The target is a CspA-family cold shock protein from Tardiphaga.

Target sequence (possibly a single domain): MSDNLTNDGTVFIDGIQAGPVFYWLTLVEETGSVIAEGCISASEELMLRIAASEQVKLQLDEGPTFSLEIEGGASGTRWIRLSKL

Starting nanobody, numbered sequentially along the chain: QVQLQESGGGLVQAGGSLRLSCAASGRTFLILAIGWFRQAPGKEREFVATVLTDSGEIVYADFVKGRFTLSRDNAKNMVYLQMNSLKPEDTAVYYCGALARLSSSSLSPPYVYWGQGTQVTVSS

Modelled complex:
Amino acid sequence: MSDNLTNDGTVFIDGIQAGPVFYWLTLVEETGSVIAEGCISASEELMLRIAASEQVKLQLDEGPTFSLEIEGGASGTRWIRLSKL
Amino acid sequence: QVQLQESGGGLVQAGGSLRLSCAASGRTFLILAIGWFRQAPGKEREFVATVLTDSGEIVYADFVKGRFTLSRDNAKNMVYLQMNSLKPEDTAVYYCGALARLSSSSLSPPYVYWGQGTQVTVSS
């Protein structure tokens, strides 16, 4: 059952591959560009780089790429939203 | 590594209230996020509410609109979901879910743990 979109993915910062993250996502109702929300977790260094950047994208495991926006949390685990590019 | 047990589901009329409980056991100090999700027949599982343990921040899905309140008792490793003003569309199996590390090391990816779920049925 992959209905929560749970897997490893790849983060890109300013178009450059920045490293792996683990994501735990759920789909949201389609109202505009936001398609999912949930948690990401990665190394402390990568999480700091993600939090400091405005051009962050997440490629789901063997799947599409979305724009990533941090909504909350702290360095170890962040709540995020994914939007269509 | 982490076990989750839900309780408190049942049948209630529209406008009513229920309180769900999730008891966490095992290596609960490794939990990064814990909260509630629901799945209605023929629908995908959707997020309801969670707490991020390192910040203490509580996040709610937009559809909650203040009707549900998540709370926790860290001493007892309990998380609660108070559901008020229930509507028939809230009918679903409600799952406690947790994101947790396997160990204190940050090198391993975390894992997601689920309870078995508790049925909530709201009649009109």
């Amino acid at each position: 059952m992959s209905d929560n979109l749970t897997n490893d993915g790849t983060v890109f910062i300013d178009g450059i591959q920045a490293g792996p993250v683990f994501y735990w996502l759920t789909l949201v109702e389609e109202t505009g560009s936001v398609i999912a929300e949930g948690c990401i977790s990665a190394s402390e260094e990568l999480m700091l780089r993600i939090a400091a950047s405005e051009q962050v994208k997440l490629q789901l495991d063997e799947g599409p790429t979305f724009s990533l926006e941090i909504e909350g949390g702290a360095s170890g685990t962040r709540w995020i939203r994914l939007s269509k590019l | 590594q982490v076990q989750l047990q839900e309780s408190g589901g049942g049948l209630v009329q529209a406008g009513g209230s229920l309180r769900l409980s999730c008891a966490a056991s095992g290596r609960t100090f490794l939990i990064l996020a814990i909260g509630w999700f629901r799945q209605a027949p023929g629908k995908e599982r959707e997020f309801v509410a969670t707490v991020l343990t390192d910040s203490g921040e509580i996040v709610y899905a937009d559809f909650v609109k203040g009707r549900f309140t998540l709370s926790r008792d860290n001493a007892k490793n309990m998380v609660y979901l108070q559901m008020n003003s229930l509507k028939p569309e809230d009918t679903a199996v409600y799952y406690c879910g947790a994101l947790a590390r396997l160990s204190s090391s940050s090198l391993s990816p975390p894992y997601v743990y689920w309870g078995q779920g508790t049925q909530v049925t709201v009649s009109s």

Every structure and every statement about binding here comes from computation, not measurement.

## Candidate 1

Leu32Ile alters a nanobody CDR1 residue that grazes the target's Ser41 and Thr77, and Val59Leu a CDR2 residue resting on the target's Trp79. The candidate is a poorer predicted binder than its parent, the starting design. It has no reliable pose, and neither swap can be singled out.

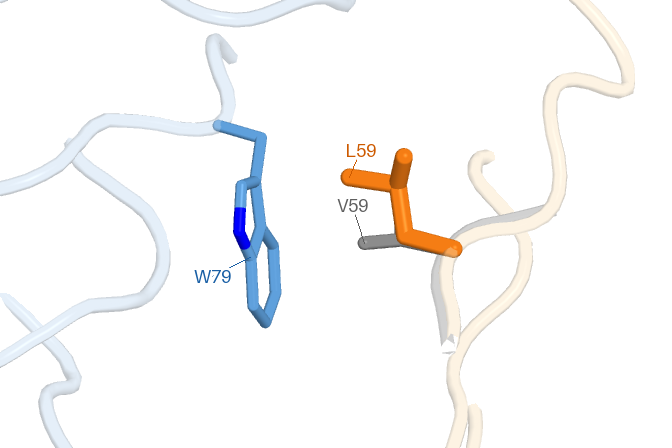
Val59Leu, overlaid on the parent's pose by target Trp79, with the old side chain gray, the new one orange and target residues blue. In every panel, a dashed line is a polar contact in that particular model; only those that persist from model to model count as bonds in the text.

## Candidate 2

Leu99Lys, Pro110Leu and Val112Thr replace CDR3 residues that together cover the target's Thr6, Phe22 and Trp24. Predicted binding is poorer, and the docking becomes uncertain. Charge and polarity may suit this aromatic patch badly.

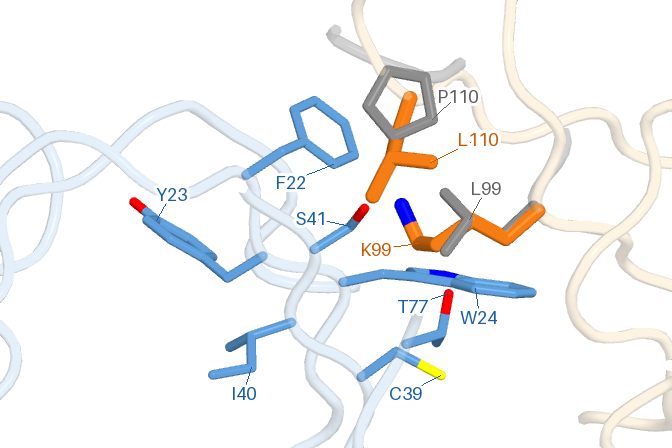
Leu99Lys and Pro110Leu, overlaid on the parent's pose near target Phe22 and Trp24.

## Candidate 3

Arg101Ser changes a CDR3 residue skimming target Gly76, while Pro110Trp and Val112Tyr enlarge residues lying on target Thr6, Phe22 and Trp24. The result is a poorer predicted binder without a dependable pose. The added rings may crowd each other or the target.

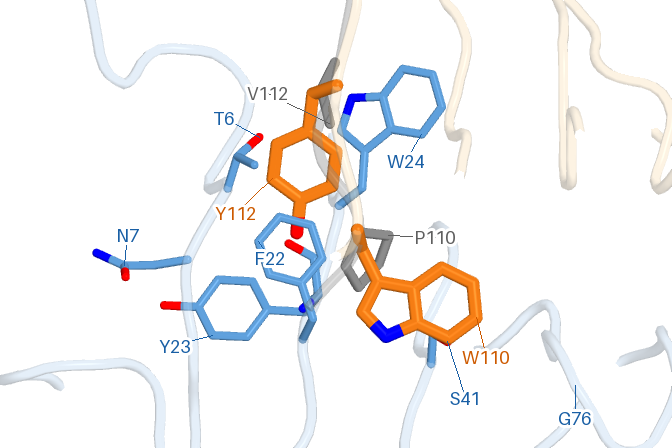
Val112Tyr and Pro110Trp, overlaid on the parent's pose near target Thr6, Phe22 and Trp24.

## Candidate 4

Ala33Val enlarges a CDR1 residue that just reaches the target's Trp24 and Cys39. Pro110Phe replaces the proline on target Phe22. This candidate is a better predicted binder and becomes the parent.

Val33 now packs against Trp24 and Cys39, and Phe110 spans Phe22 and target Ser41. The nanobody's Leu52 gains target Arg78, while its Arg45 loses a backbone hydrogen bond to target Thr26. Fuller nonpolar packing probably helps, though the swaps' shares are unknown.

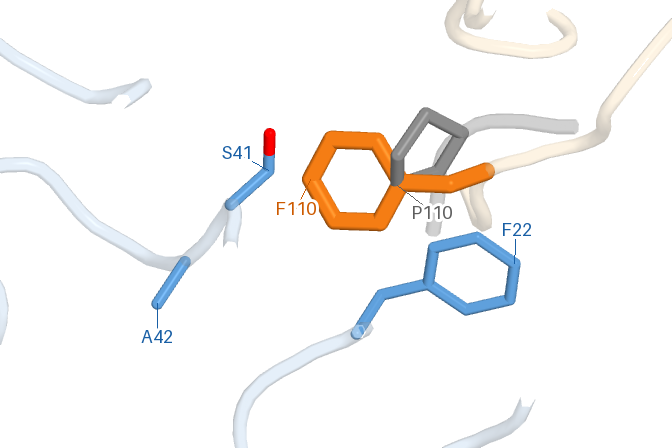
Pro110Phe with target Phe22, Ser41 and Ala42.

## Candidate 5

Pro109Lys replaces a CDR3 residue with no steady hold on the target. Predicted binding is better, and the swap is kept. Lys109 has no lasting contact either, so the contacts do not explain the gain.

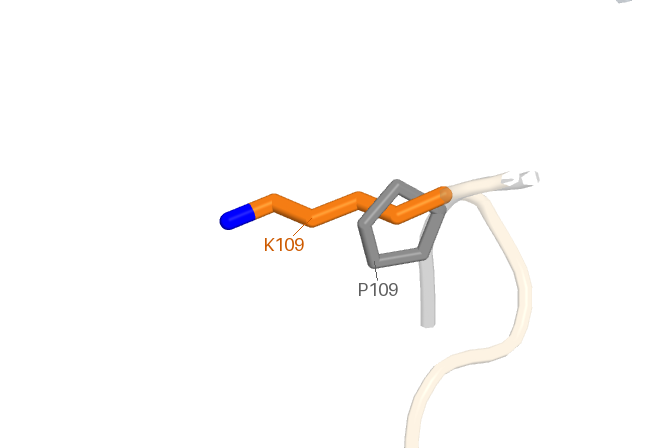
Pro109Lys, with no target residue near enough to draw.

## Candidate 6

Val112Ala trims a side chain that now touches the target's Thr6, Phe22 and Trp24. It gives a far poorer predicted binder. Ala112 keeps only Trp24, suggesting that valine's branches are needed to bridge the patch.

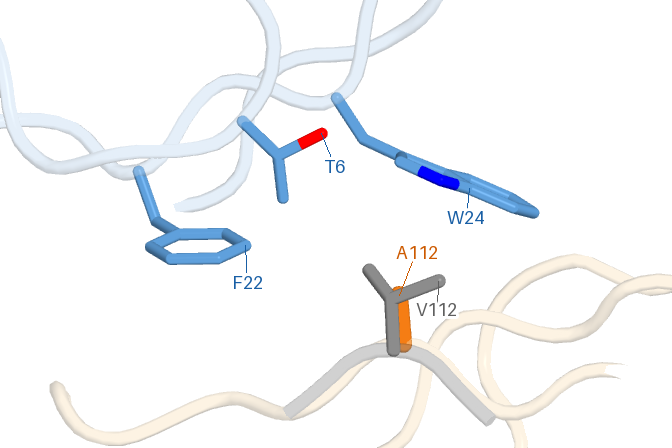
Val112Ala with target Thr6, Phe22 and Trp24.

## Candidate 7

Ser55Ile changes a CDR2 residue lightly touching the target's loop at Gly73 and Ala74. The candidate is a poorer predicted binder, although Ile55 packs against Ala74. A small polar residue may fit this loop more easily.

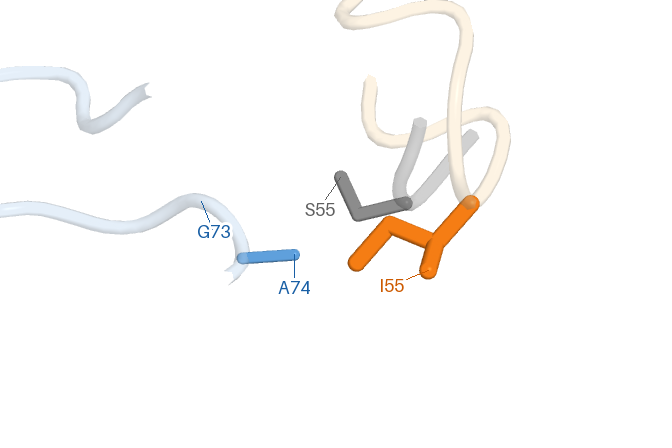
Ser55Ile with target Gly73 and Ala74.

## Candidate 8

Ile34Val in CDR1 and Leu102Arg in CDR3 alter residues without steady target contacts. Phe110Pro removes the ring lying on target Phe22 and Ser41. Together they make a poorer predicted binder.

Pro110 retains only Phe22, and Val34 and Arg102 remain unengaged. The nanobody's Lys109 forms a salt bridge with target Asp8, but its Val112 slips off target Thr6 and Phe22. That lost packing may outweigh the bridge.

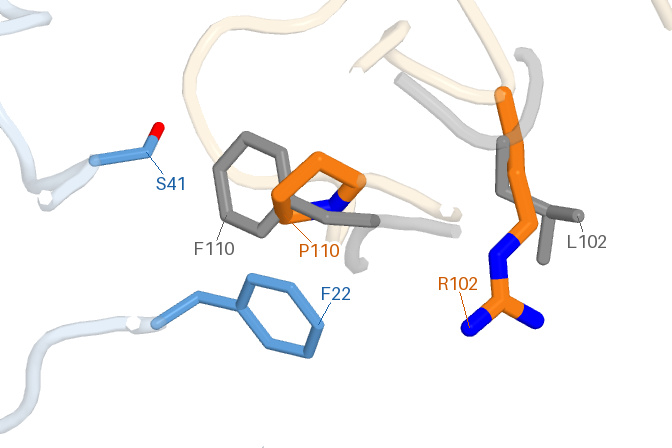
Phe110Pro and Leu102Arg with target Phe22 and Ser41.

## Candidate 9

Phe110Met and Val112Phe replace residues that jointly cover the target's Thr6, Phe22, Trp24 and Ser41. Predicted binding is far poorer, with no trustworthy pose. As in candidate 3, a ring at 112 may be too large, but it is not tested alone.

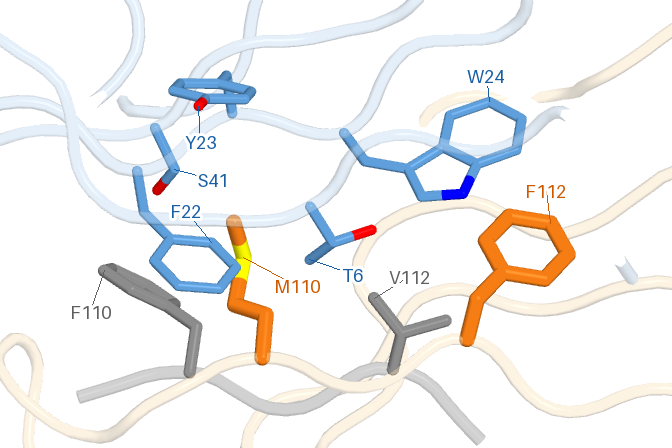
Phe110Met and Val112Phe near target Thr6, Phe22, Trp24 and Ser41.

## Candidate 10

Leu52Ile reshapes the CDR2 side chain lying against target Arg78. This is a poorer predicted binder. Ile52 merely brushes the target's Gly72, Gly73, Thr77 and Trp79, so branching nearer the backbone seems to spoil the fit.

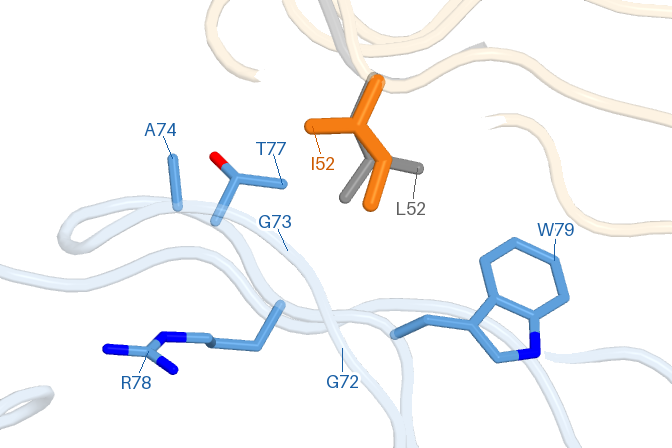
Leu52Ile with target Gly72 to Ala74 and Thr77 to Trp79.

## Candidate 11

Leu52Val shortens the same residue on target Arg78. A far poorer predicted binder results. The pose shifts, and Val52 only grazes the target's Gly73, Ala74 and Thr77, probably because it lacks leucine's reach.

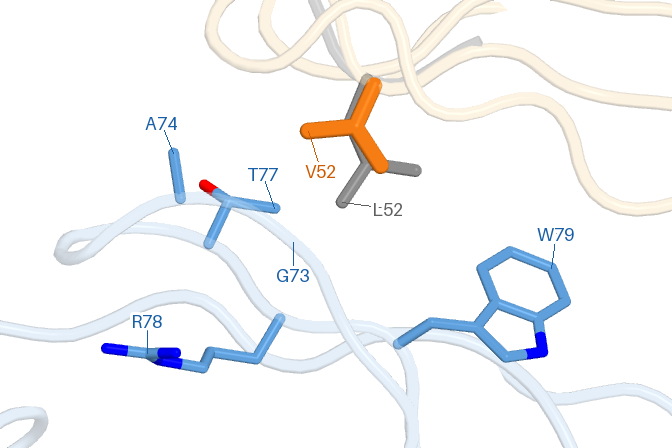
Leu52Val with target Gly73, Ala74 and Thr77 to Trp79.

## Candidate 12

Phe29Asp in CDR1 and Tyr111Ser in CDR3 replace aromatics with no steady target contact. Phe110Pro again removes the ring on target Phe22 and Ser41. The candidate is a better predicted binder, and all three swaps pass into the new parent.

Pro110 rests on Phe22, while Asp29 and Ser111 stay unengaged. The nanobody's Lys109 pairs with target Asp8 and lies against Phe22, and its Phe47 gains a backbone hydrogen bond to target Thr26. Candidate 8 also has Pro110 and the salt bridge, so these do not guarantee a gain. The other swaps may help indirectly.

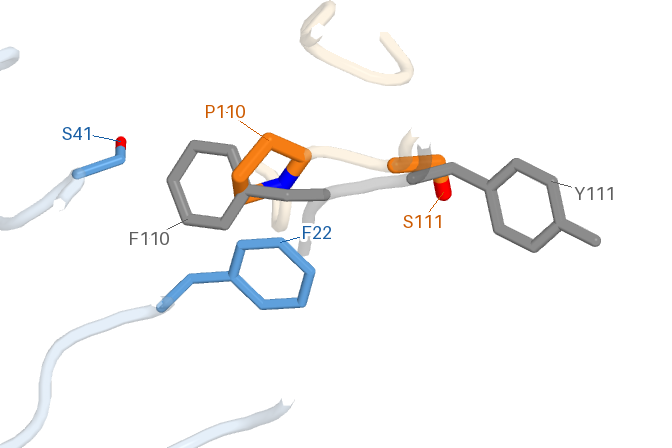
Phe110Pro and Tyr111Ser with target Phe22 and Ser41.

## Candidate 13

Leu32Tyr and Gly97Phe put rings at CDR1 and CDR3 positions that skim the target's Ser41 and Thr77, and its Trp24, respectively. Ser55Thr alters the residue on target Gly73. Predicted binding is far poorer, and no credible pose emerges. Crowding is plausible, though its source is unresolved.

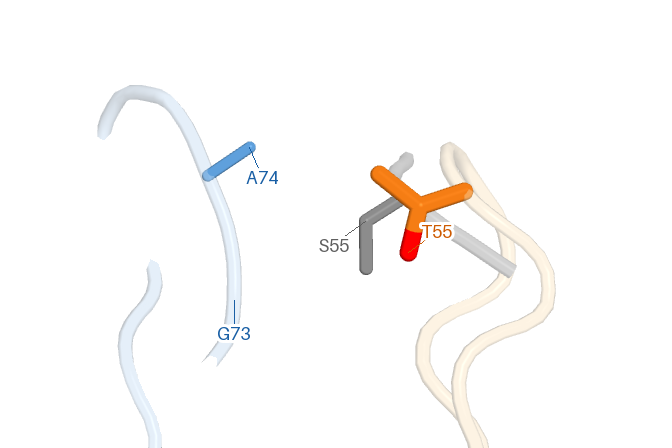
Ser55Thr, overlaid on the parent's pose by target Gly73 and Ala74.

## Candidate 14

Gly97Ile adds a side chain where glycine just meets target Trp24. It yields a far poorer predicted binder. Ile97 packs against Trp24, but the nanobody's Trp114 loses that ring, and its Phe47 loses both packing and hydrogen bonding with target Thr26. The bulk appears to push the framework away.

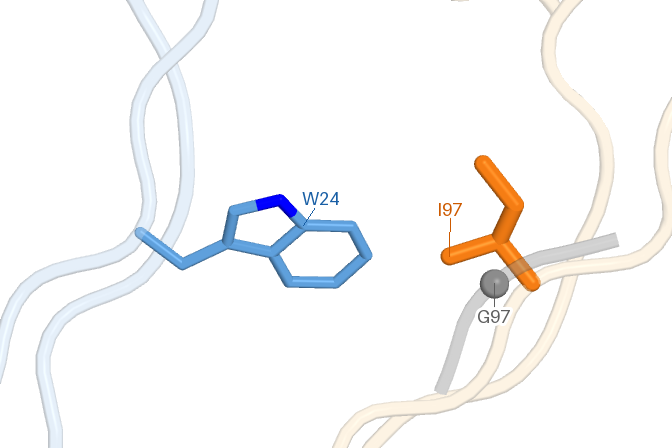
Gly97Ile with target Trp24.

## Candidate 15

Leu32Asn puts a polar residue at the light contact with target Ser41 and Thr77. The candidate is a far poorer predicted binder. Asn32 settles against Thr77, but neighboring Val33 loses target Cys39. Leucine may help hold CDR1 in place.

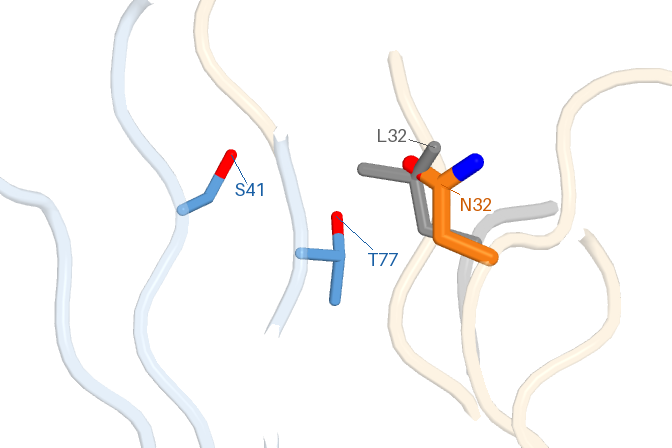
Leu32Asn with target Ser41 and Thr77.

## Candidate 16

Leu52Met changes the residue now on target Arg78 and Trp79, and Val112Ser the one on target Thr6 and Trp24. Glu57Gln neutralizes a CDR2 residue that touches target Gly72 and hydrogen-bonds to the backbone of Gly73. The combination is a far poorer predicted binder.

Met52 and Gln57 preserve their contacts, but Ser112 holds only Trp24. The nanobody's Phe47 also leaves target Thr26, and its Ser55 leaves Gly73. The resemblance to Val112Ala makes the smaller residue at 112 a suspect, without isolating it.

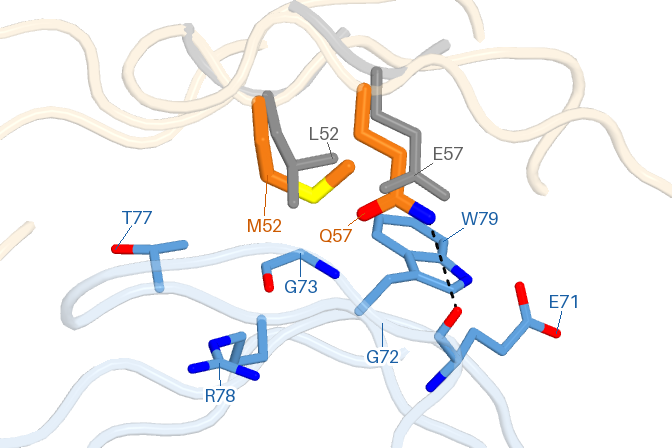
Leu52Met and Glu57Gln with target Glu71 to Gly73 and Thr77 to Trp79.

## Candidate 17

Pro110Asp places a charge at the contact with target Phe22. Predicted binding is essentially unchanged, and the parent stays.

Asp110 makes no steady contact. The Lys109 salt bridge disappears, as does packing by the nanobody's Phe47 on target Thr26 and its Ser55 on target Gly73. In apparent compensation, its Leu107 covers Phe22, its Arg101 hydrogen-bonds to target Ser41, and its Glu44 meets target Leu27.

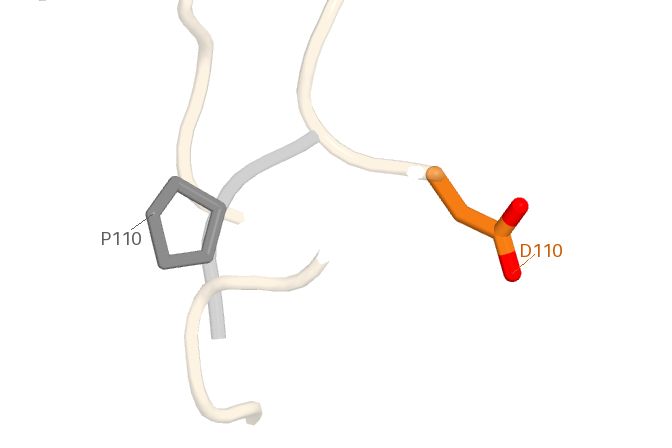
Pro110Asp, with the parent overlaid on the new pose and no target residue near enough to draw.

## Candidate 18

Leu52Ile revisits the residue on target Arg78 and Trp79, while Lys109Val replaces the lysine engaging target Asp8 and Phe22. The pair gives a far poorer predicted binder.

Ile52 keeps only Arg78, and Val109 only Phe22. The nanobody's Phe47 loses its hydrogen bond to target Thr26, and its Ser55 loses target Gly73. Leu52Ile is unfavorable alone in an earlier parent, and losing the salt bridge may add to the cost.

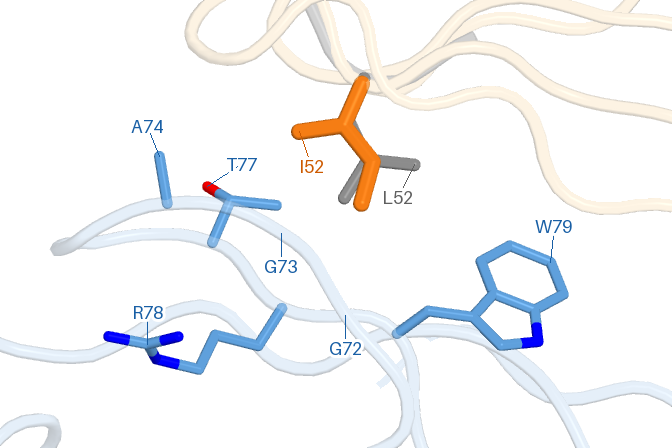
Leu52Ile with target Gly72 to Ala74 and Thr77 to Trp79.

## Candidate 19

Leu52Asp introduces an acid against target Arg78 and Trp79. Predicted binding is far poorer, and the pose is unreliable. Despite the nearby arginine, this site seems to need nonpolar reach more than an opposite charge.

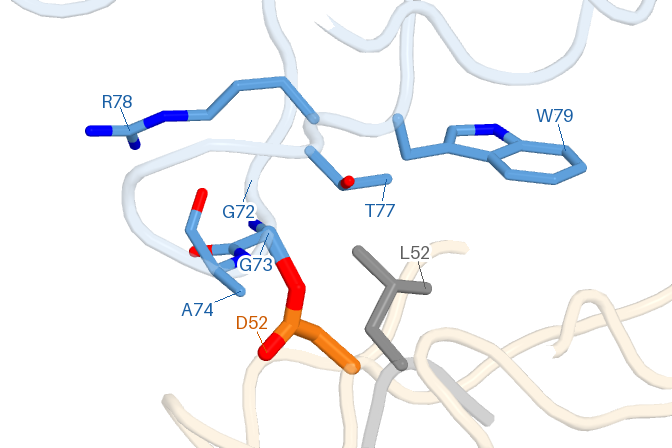
Leu52Asp with target Gly72 to Ala74 and Thr77 to Trp79.

## Overall result

Candidate 12 is the best design, a far better predicted binder than the start, with a confidently modelled interface. It carries Phe29Asp, Ala33Val, Pro109Lys and Tyr111Ser, with proline restored at 110.

Final sequence: QVQLQESGGGLVQAGGSLRLSCAASGRTDLILVIGWFRQAPGKEREFVATVLTDSGEIVYADFVKGRFTLSRDNAKNMVYLQMNSLKPEDTAVYYCGALARLSSSSLSKPSVYWGQGTQVTVSS

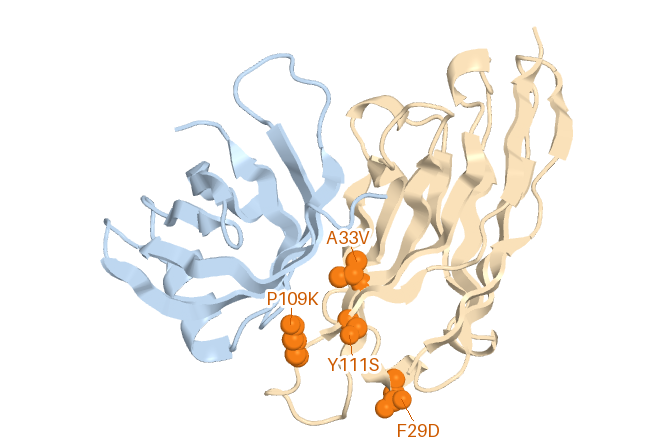
The final complex, with the target pale blue, the nanobody pale orange and side chains differing from the start as orange spheres.

## What the target wants

The predictions favor close nonpolar packing on the aromatics of the target's strands. The nanobody's Val33, Phe37, Leu99, Val112 and Trp114 surround target Trp24, while its Leu99, Lys109 and Pro110 cover target Phe22. Its Phe47, Thr50, Leu52 and Val59 enclose target Trp79.

Polar contacts complete the modelled interface. The nanobody's Phe47 makes a backbone hydrogen bond with target Thr26, and its Glu57 bonds to the backbone of target Gly73. Its Asp62 and Lys109 pair with target Arg81 and Asp8, respectively.

Within the nanobody, the predictions favor leucine at 32 and 52, valine at 112, glycine at 97 and a small serine at 55, whereas position 110 is more tolerant. They argue against shortening, early branching or an acid at 52, shrinking 112 or possibly placing a ring there, and adding bulk at 97. Above all, they disfavor gaining one local contact at the expense of established packing nearby.